The target is a polymorphic toxin type 27 domain-containing protein from Streptomyces: MLAGDTPVLVHNSGGCPTDVALGTRKHGLRDFADGKGYTHYLDSDIWEAQVRAAAHNPNVRLHVRLDGFSGSNPSEQFASAYKNGSGGNWFATEREMYHVGKAVRVGDRSWDSITFYRGGAEVKVPMPGFLSGG

The starting design is a 71-residue minibinder: QSNLTPRQYEVMGEFMAEQLKAGRITRALVEFEERRLGMTRAQFEDFMRRFFERNGLPKDAERFLRRVRAL

The two are predicted to dock like this:
Amino acid sequence: MLAGDTPVLVHNSGGCPTDVALGTRKHGLRDFADGKGYTHYLDSDIWEAQVRAAAHNPNVRLHVRLDGFSGSNPSEQFASAYKNGSGGNWFATEREMYHVGKAVRVGDRSWDSITFYRGGAEVKVPMPGFLSGG
Amino acid sequence: QSNLTPRQYEVMGEFMAEQLKAGRITRALVEFEERRLGMTRAQFEDFMRRFFERNGLPKDAERFLRRVRAL
């Protein structure tokens, strides 16, 4: 057991992750996260609580894969998911985007602290105007 | 213990209220939040009771505590 330097947290079930990946199972989130060493919650029965906690914690680097989201561009992909996730009828990834957007709206997270991806590459996503709460 | 801002505590309280309404208060959920917040069960119960009471929902406070204590 390495003492005092533990970059791998495989035994810390309650620890705060440093990098969290969000996105859809069907469009490669697991392989993306595993390849980067990012935490994912695909196998968690409390995924929503974990996603909410990560989204509202600015010390967590948040990585959002937009692959498979509805919308003609990345900003519309996020906005559509956020809108649906705020309602009463949502897919899990839409609920994830709701928690991400809410964290931005209430000021817990800056928009530019979120890294967005499509096809494995980072993409710039303009902040939707409705998230400007300030 | 916890270094959350007052807003972050309110967001957590609102989330737990949603889970109560949806019937999704489970042992795993409560333990996750306690660990994340650095709270004992008693501290978590007290925080949630005061959250509900401050928001004018004393019946929900009673319902929440009964659910948690039955876990």

The site is mostly helical. Target residues I46, A49 and A53 offer a nonpolar surface beside the charged E48 and R52. The binder's second helix lies against this patch, while its first helix runs across R52 and reaches target H56, R95, H99, K102 and V106. All structures and binding outcomes here are computed predictions, not measurements.

## Candidate 1: Q19H

With Q19H applied, binding to the target is presumably reduced relative to the parent sequence, the best design so far. Binder Q19, in the first helix, only grazes target E48. Histidine substitutes a rigid ring for a flexible amide, but the variant cannot be placed reliably, and so faint a contact does not explain the loss.

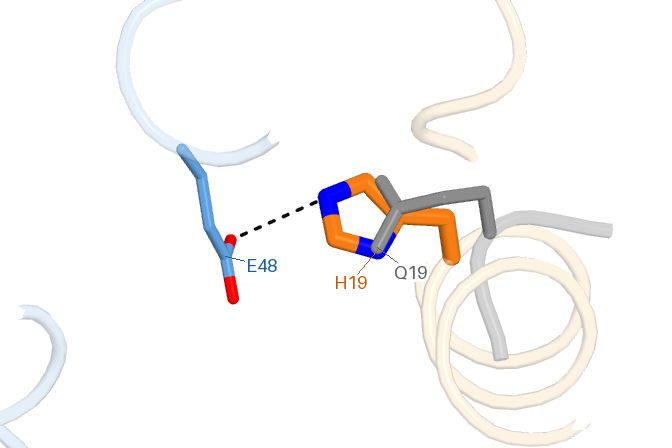
Q19H near target E48, with the old side chain in gray, the new one in orange and the target in blue. These views use one predicted model apiece and draw its polar contacts as dashes; the discussion ignores those that don't recur across predictions.

## Candidate 2: F15Y

The F15Y variant underperforms the parent sequence in predicted binding. From the first helix, F15 nestles against target E48, A49, R52 and H99. Tyrosine adds only a hydroxyl, yet the binding arrangement becomes uncertain, suggesting that this spot lacks room or a partner for a polar group.

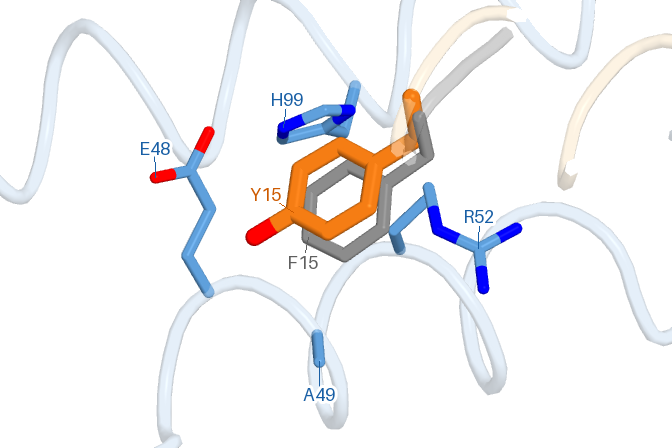
F15Y among target E48, A49, R52 and H99.

## Candidate 3: F15H

Against the parent sequence, F15H loses on predicted affinity. Histidine keeps a flat ring but is smaller and more polar, and no dependable complex emerges. Together with tyrosine, it implies that aromatic shape alone cannot replace the nonpolar packing of phenylalanine.

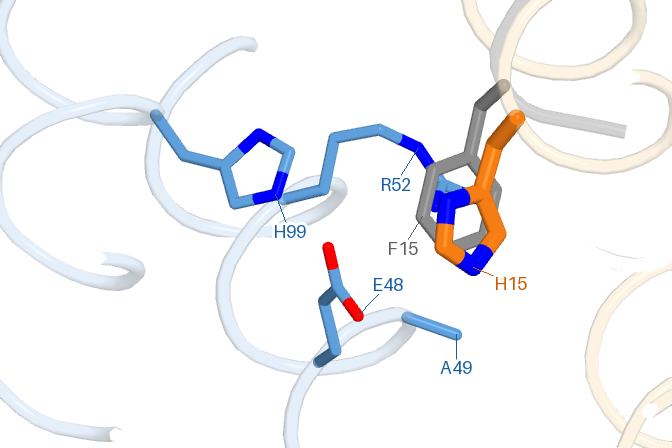
F15H with target E48, A49, R52 and H99.

## Candidate 4: R7F

The R7F mutation hurts modelled binding. R7, in the first helix, rests against target V106, hydrogen-bonds to its backbone and forms a salt bridge with target D108. Phenylalanine could cover a valine but can make neither polar interaction, which may be why the variant has no well-defined placement.

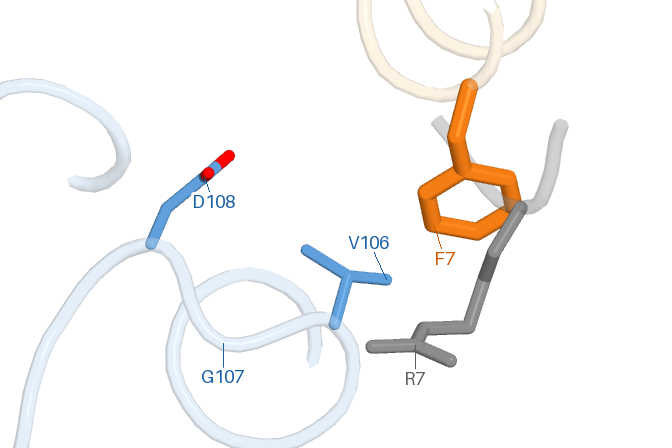
R7F beside target V106, G107 and D108.

## Candidate 5: F32N

With F32N introduced, predicted affinity falls sharply. F32, in the second helix, covers target I46, A49, Q50 and A53. The short alanine side chains leave a surface well suited to a broad ring. A small polar amide probably cannot bury it, and the variant's position on the target is unresolved.

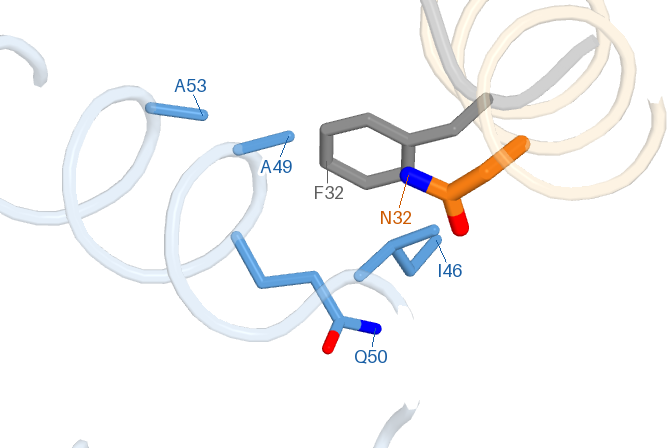
F32N facing target I46, A49, Q50 and A53.

## Candidate 6: F15E

With F15E applied, binding is expected to be greatly reduced, and no reliable bound structure is obtained. Target R52 might seem to invite an acid, but the original ring also contacts target E48 and A49. Glutamate likely gives up that packing while partly burying a charge beside another acid.

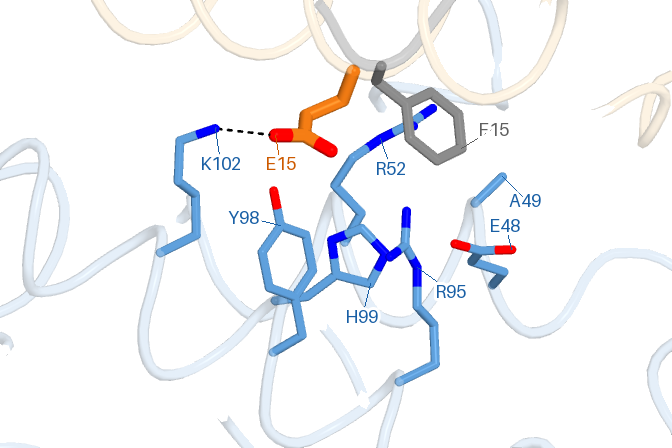
F15E with surrounding target residues, including E48, A49, R52 and H99.

## Candidate 7: L29V

In computed binding, L29V underperforms the parent sequence. L29, in the second helix, only brushes target I46 and A49. Valine is shorter and less favorable in a helix, so reach or helix stability may suffer, though the modelled complex is too uncertain to tell.

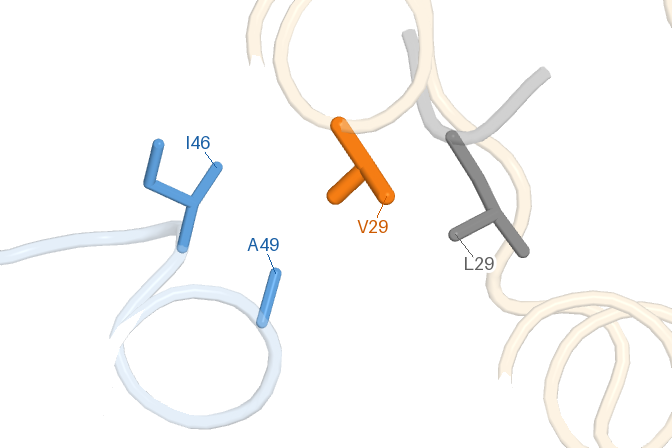
L29V near target I46 and A49.

## Candidate 8: R36E

Against the parent sequence, R36E wins on predicted affinity by a wide margin. R36, in the second helix, leans on target A53 but holds its positive charge close to target R52. Glutamate keeps only a light contact with A53 and shows no salt bridge, so relief of repulsion is the likely benefit. R36E is carried forward into the new parent sequence.

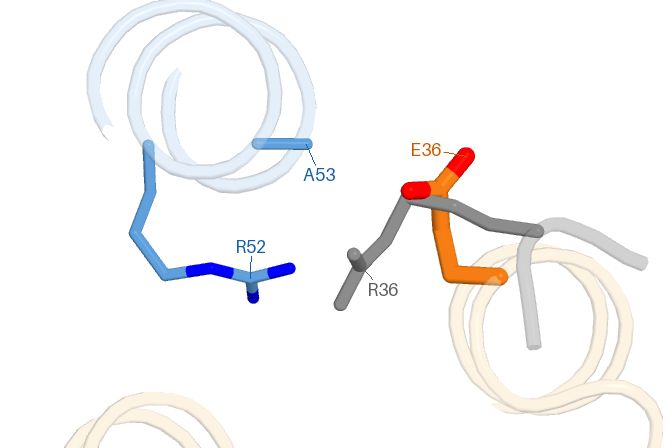
R36E beside target R52 and A53.

## Candidate 9: V11T

The V11T mutation badly hurts predicted binding. In the parent sequence, V11 of the first helix fits against target R52 and H56. Threonine, nearly the same shape, trades this packing for hydrogen bonds to R52, and a like-charge approach between binder E18 and target E48 disappears. These apparent gains seem not to repay the cost of taking a hydroxyl out of water and losing nonpolar contact.

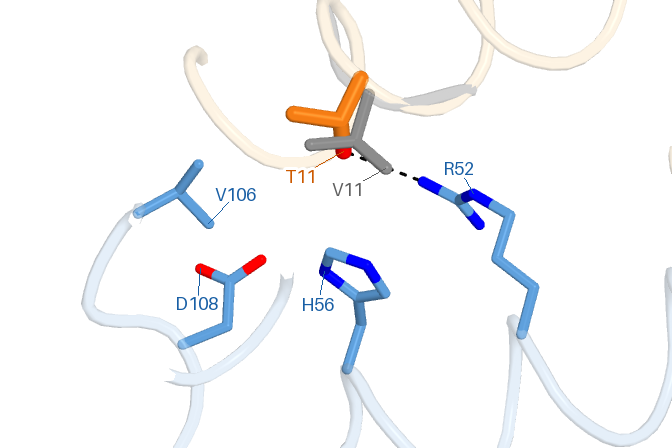
V11T with target R52, H56, V106 and D108.

## Candidate 10: R7E

With R7E introduced, modelled affinity falls. In the current parent sequence, R7 lies against target V106 and hydrogen-bonds to its backbone, whereas glutamate makes no lasting contact. Its shorter reach, and a charge matching that of nearby target D108, are plausible causes.

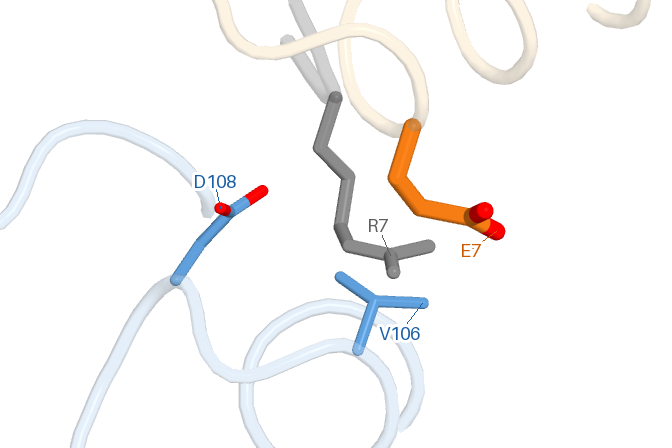
R7E near target V106 and D108.

## Candidate 11: L29R

With L29R applied, predicted binding is much reduced. The light contact of leucine with target I46 and A49 gives way to a complex that cannot be modelled with confidence. A long, charged side chain may be hard to accommodate at the edge of this nonpolar patch.

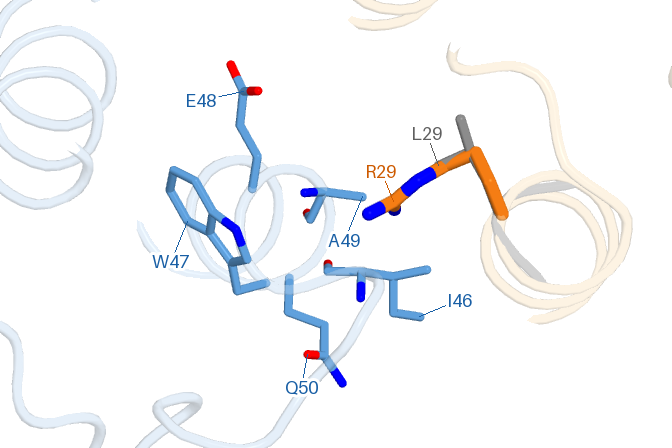
L29R laid onto the pose of the parent sequence, with target I46, W47, E48, A49 and Q50.

## Candidate 12: E33T

The E33T variant falls far short of the parent sequence in computed binding. E33, in the second helix, forms a salt bridge with target R52, while threonine finds no steady partner. Binder E36 pairs with R52 instead, apparently without compensating. The placement of the acid therefore seems to matter, although threonine may also weaken the helix.

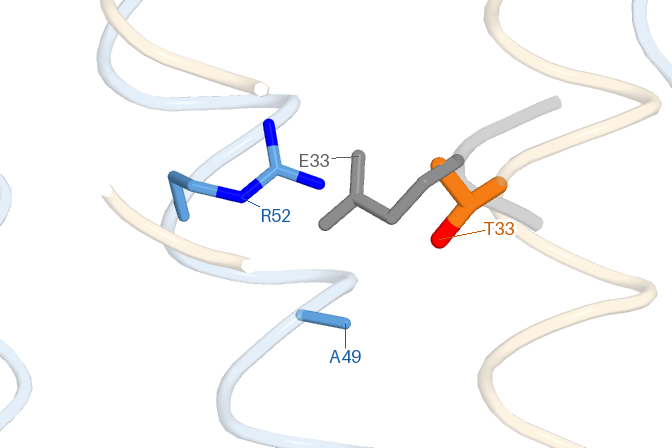
E33T beside target A49 and R52.

## Candidate 13: V11A

Against the parent sequence, V11A loses heavily on predicted affinity. Alanine gives up the packing against target R52 and scarcely reaches target H56. Binder Q8 also leaves the H56 backbone to pack against and hydrogen-bond with target D108. Read alongside V11T, this suggests that position 11 needs both bulk and nonpolar character.

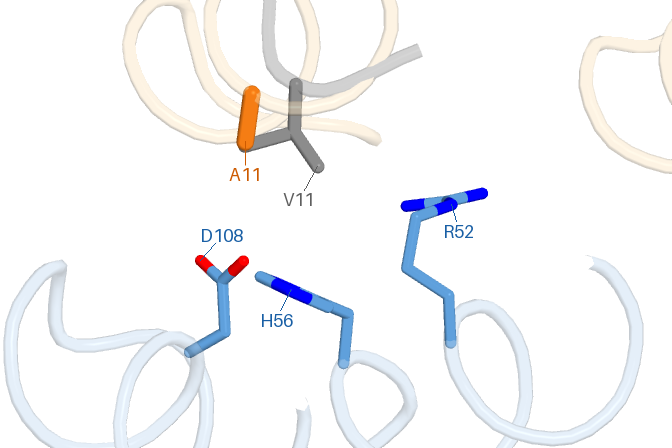
V11A with target R52, H56 and D108.

## Candidate 14: L29S

The L29S mutation hurts modelled binding. Serine retains a glancing contact with target I46 but none with A49, and the binder shifts on the target. Leucine's slight contacts hardly explain why valine, arginine and serine all do worse; it may help shape or support the second helix.

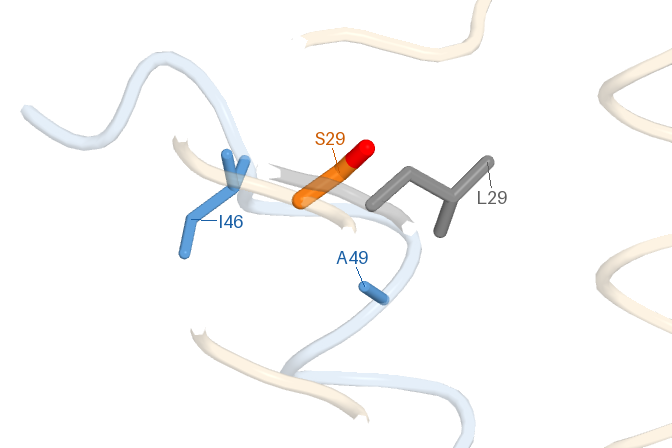
L29S near target I46 and A49.

## Candidate 15: M12R

With M12R introduced, predicted affinity drops. M12, in the first helix, lies against target R52, and arginine keeps that contact while bringing two positive charges together. The binder shifts, its Q19 gaining a hydrogen bond to target E48 and its Q8 losing one to the target H56 backbone. Repulsion from R52 is the probable cause.

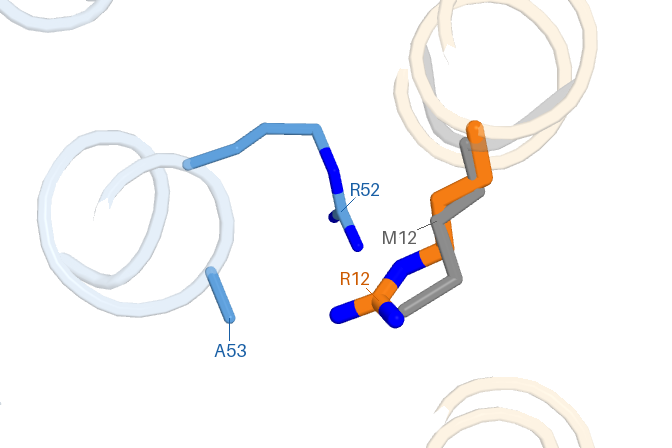
M12R beside target R52 and A53.

## Candidate 16: F32L

With F32L applied, binding is expected to be far weaker, and the variant has no convincing docked arrangement. Unlike asparagine, leucine preserves nonpolar character. That both fare so poorly suggests that covering target I46, A49, Q50 and A53 takes the size and flat face of the ring.

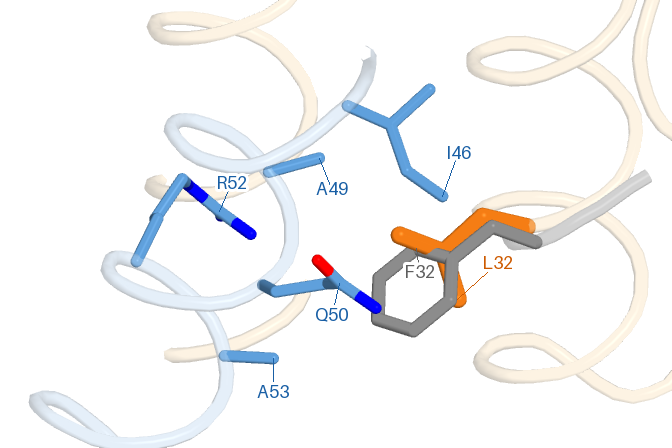
F32L facing target I46, A49, Q50, R52 and A53.

## Candidate 17: M12I

The M12I variant outperforms the parent sequence in predicted binding, and the mutation is kept. Methionine packs against target R52, whereas isoleucine only skims it, so added contact does not explain the gain. A compact, uncharged side chain may leave R52 better placed for its other partners, without the repulsion that arginine brings.

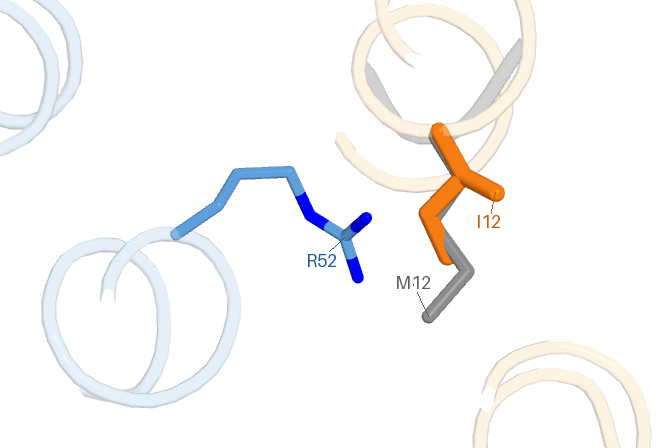
M12I next to target R52.

## The final design and what the target favors

The best design overall, M12I+R36E, is predicted to bind far better than the start, with a confidently modelled interface: QSNLTPRQYEVIGEFMAEQLKAGRITRALVEFEERELGMTRAQFEDFMRRFFERNGLPKDAERFLRRVRAL

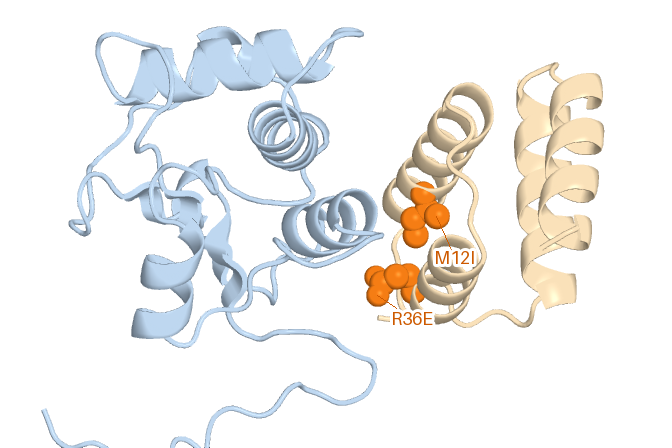
The final complex, with the target in pale blue, the binder in pale orange and the side chains changed by M12I+R36E as orange spheres.

The predictions favor a nonpolar core of three binder residues: V11 against target R52 and H56, F15 against target E48, A49, R52 and H99, and F32 over target I46, A49, Q50 and A53. They also favor keeping binder R7 beside target V106, and leucine at position 29 despite its slight contact.

Around this core, the modelled salt bridge from binder E33 to target R52 appears especially valuable. Binder E14, E18 and R24 pair with target K102, R95 and E48, respectively, and binder Q8 hydrogen-bonds to the target H56 backbone, although no mutation tests these four positions.

Near target R52, the predictions favor glutamate at binder positions 33 and 36 and a compact nonpolar residue, isoleucine, at 12. They argue against positive charge at 12 or 36, and against smaller or more polar side chains at 11, 15 and 32, even where a new hydrogen bond is on offer.